# Side-chain preferences of a minibinder against isocitrate dehydrogenase

The target is an isocitrate dehydrogenase from Flavobacteriales, and the sequence considered here may represent a single domain of the protein.

Target sequence: MKKINLIDGHFNSFEAREILMDLCNKNLNFNQVQNFSSQIRFGKDDTNALKRIDSLNESKSSICEILNEAKATNKKLIIKSFIEIEYED

The site is almost entirely helical and mixes hydrophobic side chains with amides and charged groups. A minibinder of 94 residues meets this surface with its first and third helices.

Starting design: LEEVRAFVLRKGEEFVAVAMLPFDEHKPRLLRMRADFYREGEEAVEQAIAEGESPEDLREIKRMVRIGKRFMNFLLKQFEQDNKEDKALRGENQ

The predicted pose of the binder on its target:
């Protein structure tokens, strides 16, 4: 298992929005295409994709609330993120 | 039938790629892409009828075109909401 740092810094609300919403939207769109493909190819929803879409929308909502508060209070945000990668047997 | 399936899948993926970033300059392109898909999808159904495709194949073609239309309408709605939220965070009320 490898742990890779992706985000580690201090950001204003505009910078944080750019980074975090782009990440969420890219993953959201990936799962929307997966479900669309399942509907076209097999006539049914991709349930894993739907679960991830719901989770990503919840994450976007939470992040948006944090960014709105940071903007309203003129505070910077400290953001740290990493990914863990391992091969599946 | 498989040509229509590939067409619908391709157009849906192309639409997502443009809709991924909620910038104002992408909206005219998305609207044009949707209008083109509506026209080309209707042409595919009309050609299937004219060529005497089986009822099963015609039904599948209509289903795929319908799903593609709904997908694009959904994505455009999401794009407009994301664009609105992006402007609010930037302090732009446009």
């Amino acid at each position: 298992m490898k742990k890779i740092n992706l985000i580690d810094g201090h950001f204003n609300s505009f910078e944080a929005r750019e980074i975090l919403m782009d990440l969420c939207n890219k993953n959201l769109n990936f799962n929307q295409v997966q479900n669309f493909s399942s509907q076209i190819r097999f006539g049914k929803d991709d349930t894993n994709a739907l679960k991830r879409i719901d989770s990503l929308n919840e994450s976007k909502s939470s992040i948006c609330e944090i960014l709105n508060e940071a903007k309203a209070t003129n505070k910077k945000l400290i953001i740290k993120s990493f990914i863990e990668i391992e091969y599946e047997d | 039938l498989e040509e229509v399936r590939a067409f619908v899948l391709r157009k849906g993926e192309e639409f997502v790629a443009v809709a991924m970033l909620p910038f104002d300059e992408h909206k005219p392109r998305l609207l044009r892409m949707r209008a083109d898909f509506y026209r080309e999808g209707e042409e595919a159904v009309e050609q299937a009828i004219a060529e005497g495709e089986s009822p099963e194949d015609l039904r599948e073609i209509k289903r795929m075109v319908r799903i593609g239309k709904r997908f694009m309408n959904f994505l455009l709605k999401q794009f407009e909401q994301d664009n609105k939220e992006d402007k609010a965070l930037r302090g732009e009320n446009q």

All structures and binding outcomes described here are computed predictions, with no affinity measurement behind them. Each step alters the best design so far, called the baseline, and is compared with it.

## The surface around target N29, Q32 and V33

The first step, F71K, replaces a phenylalanine in binder helix 3 that rests against target Q32, V33 and F36. With this substitution, recognition of the target is predicted to deteriorate. The lysine still meets F36 and forms a hydrogen bond to Q32, but leaves V33, which binder E13 now touches. Binder Q78 loses its hydrogen bonds to target N29 and Q32, and binder A88 loses its backbone bond to the target's own K71. A flexible, charged chain is probably a poor replacement for a broad ring on this partly hydrophobic surface. The baseline keeps F71.

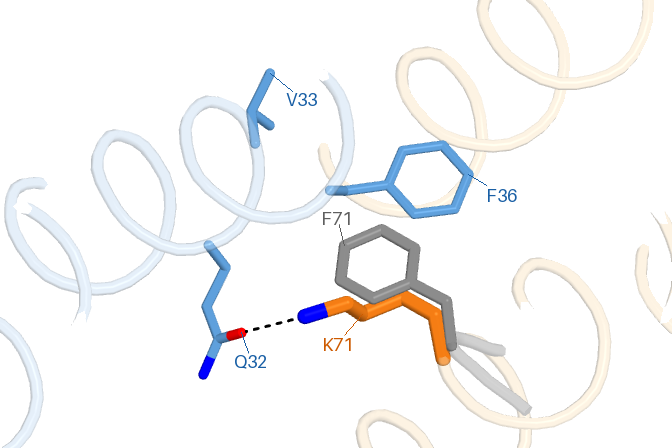
F71K beside target Q32, V33 and F36, with the old side chain in gray, the new one in orange and the target's residues in blue. The close-ups each come from a single predicted structure, whose polar contacts are dashed; the text goes by what most predictions agree on, which may be fewer bonds.

One turn along the helix, L75Y replaces a leucine that only grazes target Q32. Predicted affinity is neither gained nor lost. The tyrosine lies against target N29 and Q32 and hydrogen-bonds to N29, while binder Q78 and A88 lose the same bonds as in the previous step. The new interactions appear to offset the lost ones, and the substitution is not kept.

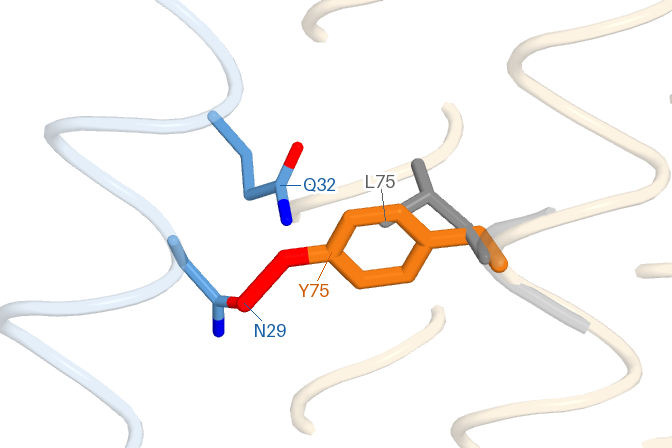
L75Y with target N29 and Q32.

The next step pairs E13I with M20Q in binder helix 1, where the glutamate brushes target V33 and the methionine leans on target K26. Computed binding moves upward. I13 remains at the margin of V33, whereas Q20 settles against target N29. Binder F79 also reaches N29, and binder Q78 gives up its bond to that residue. Removing a charge near a valine may help, as may setting one amide beside another, but neither substitution is tested alone. Both enter the baseline.

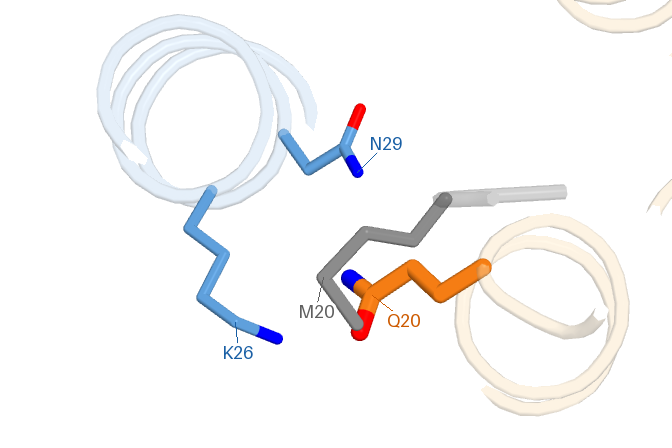
M20Q with target K26 and N29.

## The patch around target I40

I67V shortens a helix 3 isoleucine that sits against target F36, Q39 and I40. In this binder, the substitution is predicted to be neutral for binding. Valine reaches the same residues, which suggests that the extra carbon of isoleucine adds little. I67 stays in the baseline.

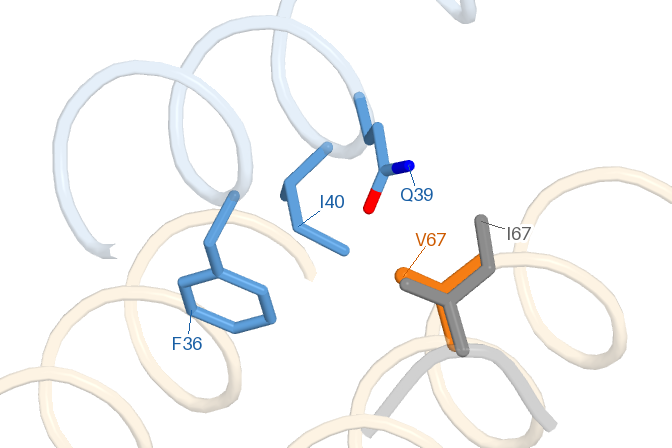
I67V with target F36, Q39 and I40.

In helix 1, L9E puts an acid in place of a leucine that contacts target S37, I40 and R41. The variant is expected to bind about as well as the baseline. Glutamate stays against S37 and R41, adding a hydrogen bond to the former and a salt bridge to the latter, but no longer meets I40. These polar gains plausibly just repay the lost hydrophobic contact and the cost of stripping water from a carboxylate. L9 is retained.

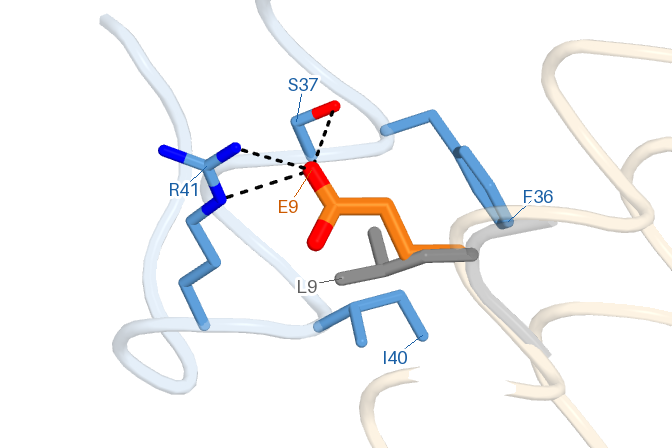
L9E with target F36, S37, I40 and R41.

I67T returns to the binder isoleucine facing target F36, Q39 and I40, this time introducing a hydroxyl group. Modelled recognition of the target continues essentially unaltered. Threonine preserves the same contacts. Isoleucine, valine and threonine all branch at the beta carbon, so their shared shape may matter more here than exact size or polarity. The baseline is unchanged.

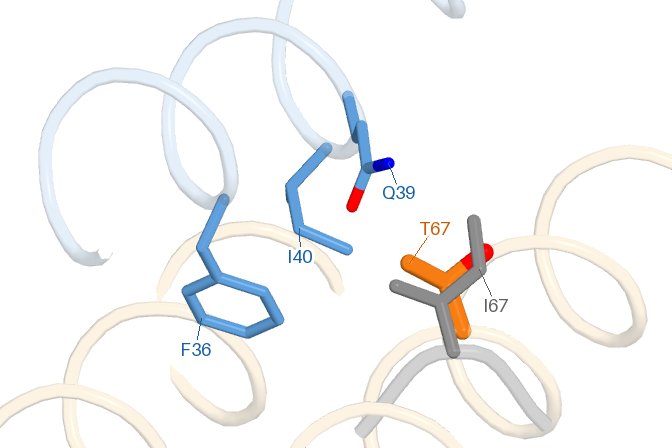
I67T with target F36, Q39 and I40.

## The C-terminal stretch of helix 3

A88Y enlarges a binder alanine whose link to target K71 is a backbone hydrogen bond. The calculation shows no real gain or loss of affinity. Tyrosine keeps that bond and lays its side chain against K71, while binder F79 parts from target N29. A backbone bond needs no particular side chain, and the added contact may be too modest to yield a net benefit. The substitution is set aside.

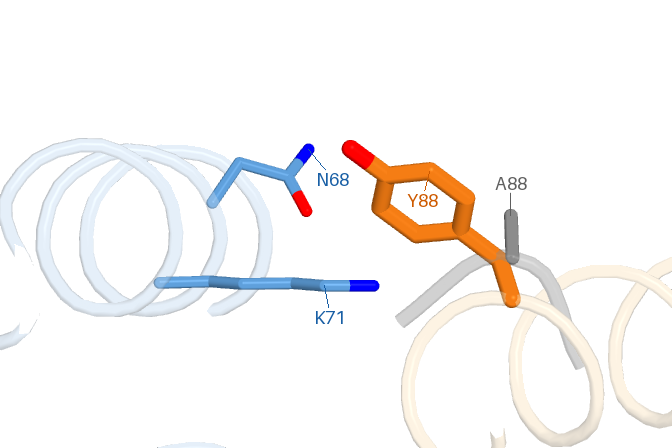
A88Y with target N68 and K71.

E85V removes a binder glutamate that lies just within reach of target R17 and C64. Predicted binding stays level. Valine retains only a glancing contact with C64, so neither side chain seems engaged enough to matter. E85 remains.

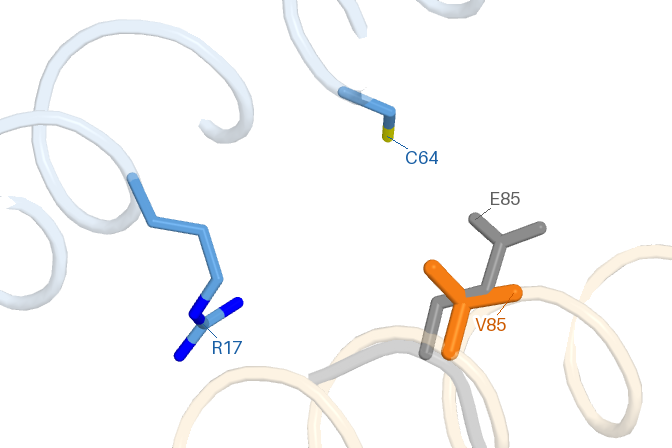
E85V with target R17 and C64.

D82L replaces a binder aspartate that forms a salt bridge with target K60 and a backbone hydrogen bond with target R17. The change is computed to be neutral. Leucine makes neither interaction and merely skims target N25 and K60. The aspartate's bonds may be worth little on balance, as is common where water competes for polar groups. The baseline keeps D82.

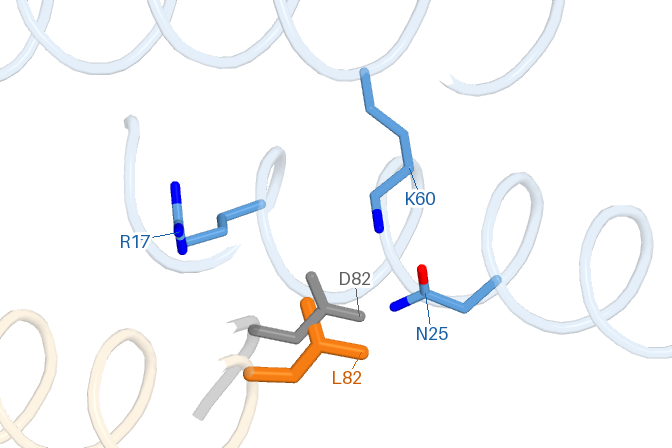
D82L with target R17, N25 and K60.

## Helices 1 and 3 along target N29 to I40

V16A trims a helix 1 valine that presses against target N29 and V33. This variant is predicted to bind the target better. Alanine exchanges those contacts for a backbone hydrogen bond to N29. Binder F71 picks up contact with V33, as in the starting design, and binder F79 leaves N29. The smaller side chain may let the helix sit closer to the target. A16 joins the baseline.

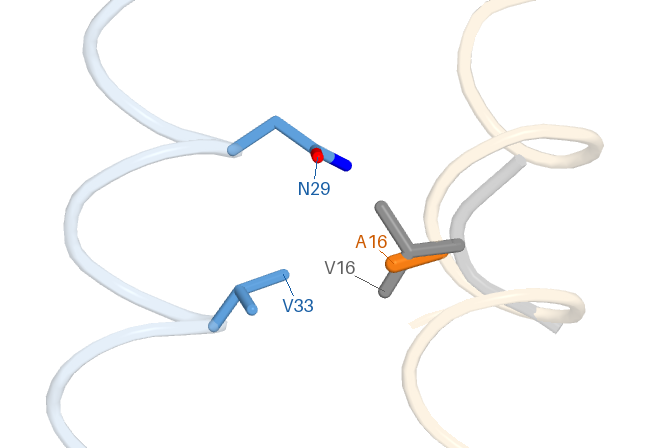
V16A with target N29 and V33.

The following step combines I67V with F74K. The binder isoleucine contacts target F36, Q39 and I40, while the phenylalanine is only at the fringe of target Q32. With both substitutions made, recognition is expected to remain much as it is. V67 again preserves its contacts, K74 finds no lasting partner, and binder D82 gains a backbone hydrogen bond to target R17 and a hydrogen bond to target N25. Since I67V alone is neutral on an earlier baseline, position 74 probably contributes little. Neither substitution is carried forward.

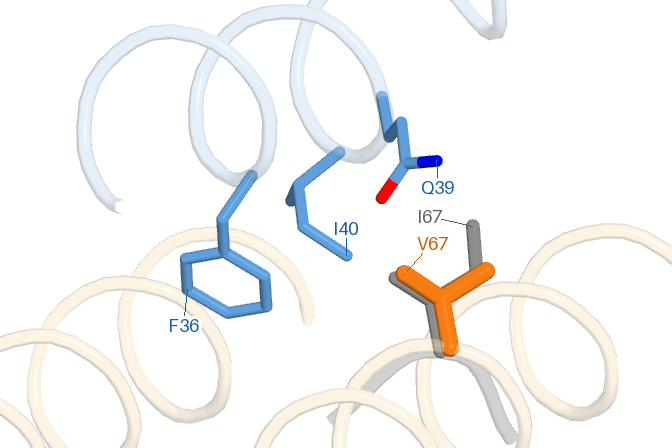
I67V with target F36, Q39 and I40.

F71V puts a small hydrophobic residue in place of the binder ring that spans target Q32, V33 and F36. As a result, a large amount of predicted affinity is lost. Valine reaches only F36, and binder Q78 loses its hydrogen bond to Q32. New hydrogen bonds from binder Q20 to target N29 and from binder D82 to target N25 do not compensate, nor does contact between binder F74 and Q32. Taken with the lysine variant, this suggests that the position needs breadth and reach as well as hydrophobicity. F71 is retained.

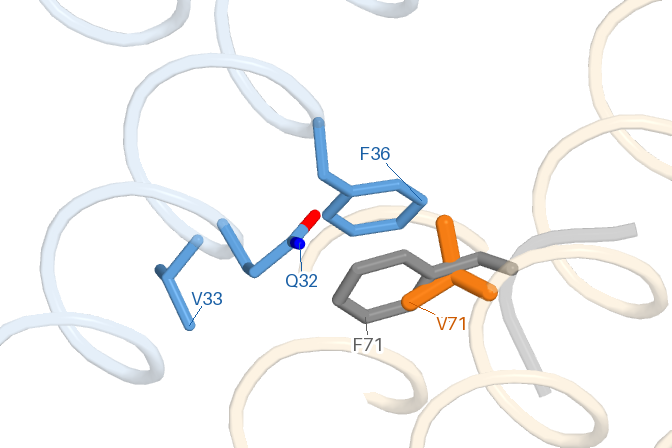
F71V with target Q32, V33 and F36.

Near the start of helix 1, R5N replaces an arginine that hydrogen-bonds to the backbone of target I40. Computed binding moves downward. Asparagine bonds to the same residue's backbone, so the contacts do not explain the result. The length or charge of arginine may matter in some less direct way, and R5 stays.

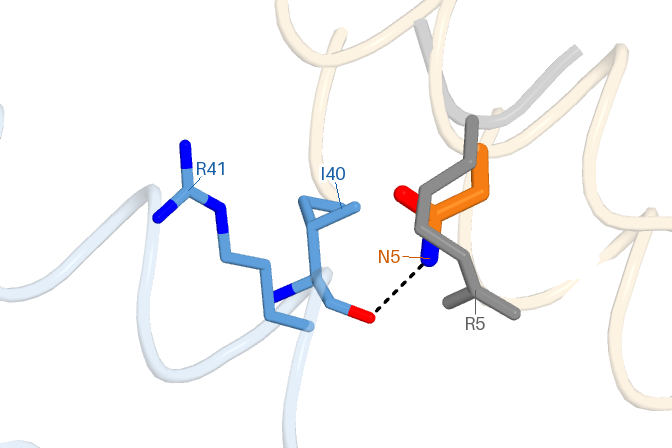
R5N with target I40 and R41.

Q78S shortens the helix 3 glutamine that hydrogen-bonds to target Q32. In this binder, the substitution is a predicted setback. Serine makes no persistent contact with the target, although binder F74 now rests against Q32. Its hydroxyl probably cannot span the distance that the longer amide covers. The baseline keeps Q78.

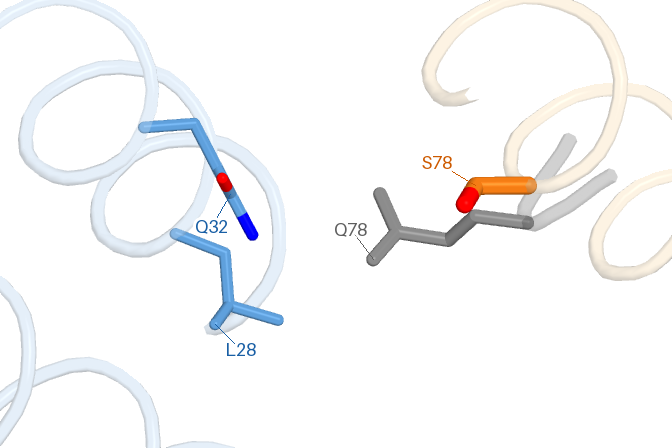
Q78S with target L28 and Q32.

## The tip of helix 3

L89F replaces a binder leucine that lies among target R17, L67, N68 and K71 and has a backbone hydrogen bond to K71. With this substitution, recognition of the target is predicted to improve. Phenylalanine keeps that bond and the contacts with R17, L67 and K71, leaves N68, and extends to target S13 and F14. Binder R90 loses its salt bridge with target E18. The larger ring likely fills this surface more completely, with F14 as an aromatic neighbour. F89 enters the baseline.

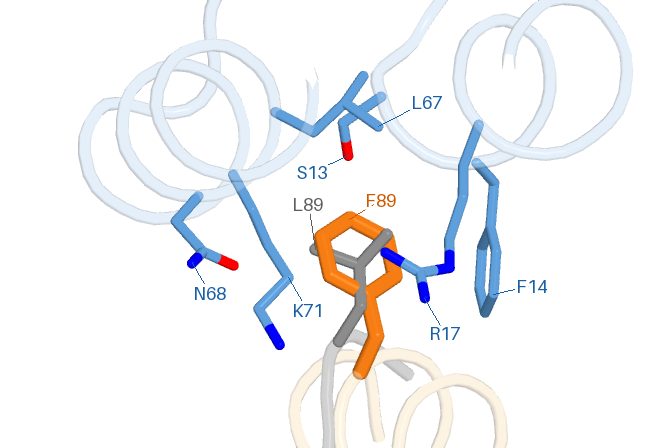
L89F with target S13, F14, R17, L67, N68 and K71.

N93I changes a binder asparagine that has no stable contact with the target. The variant is expected to bind about the same. Isoleucine is equally unengaged, presumably because the position lies outside the interface, and it is not adopted.

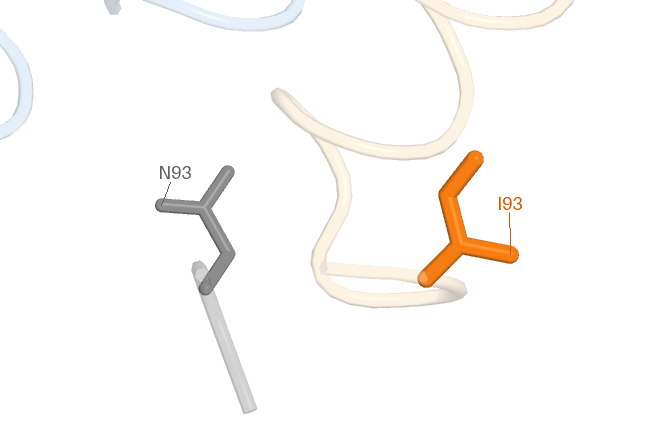
N93I, with the old binder laid onto the new pose and no target residue near enough to be drawn.

## The interface as a whole

The best design of the series carries E13I, V16A, M20Q and L89F. Its predicted binding is far better than that of the starting design, and its interface is modelled with confidence.

Final design: LEEVRAFVLRKGIEFAAVAQLPFDEHKPRLLRMRADFYREGEEAVEQAIAEGESPEDLREIKRMVRIGKRFMNFLLKQFEQDNKEDKAFRGENQ

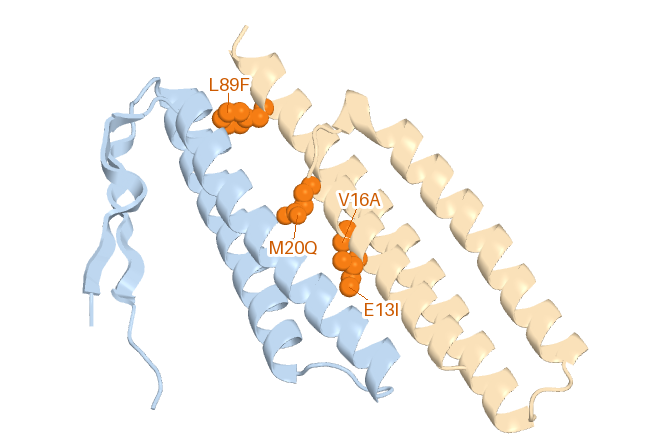
The whole final complex, with the target in pale blue, the binder in pale orange and the side chains that differ from the start as orange spheres.

The predictions favor a binder with aromatic rings at positions 71 and 89, the first spanning target Q32, V33 and F36 and the second reaching from target S13 and F14 to L67 and K71. They also favor long polar side chains at binder positions 78 and 5: a glutamine that reaches target Q32 and an arginine at the backbone of target I40. Opposite target N29, alanine is preferred to valine at binder position 16, and binder I13 and Q20 are favored as a pair.

Binder V8, L9, M64 and I67 surround target I40. Of these, position 67 tolerates smaller beta-branched residues and position 9 accepts glutamate, while the others are untested. Binder D82 and D86 form salt bridges with target K60 and R17, respectively, although the former appears dispensable. The substitutions tried at binder positions 74, 75, 85, 88 and 93 offer no predicted advantage, even where they add contacts. For predicted binding, the changes to avoid are a small or charged residue in place of the ring at binder position 71 and a shortened side chain at position 5 or 78.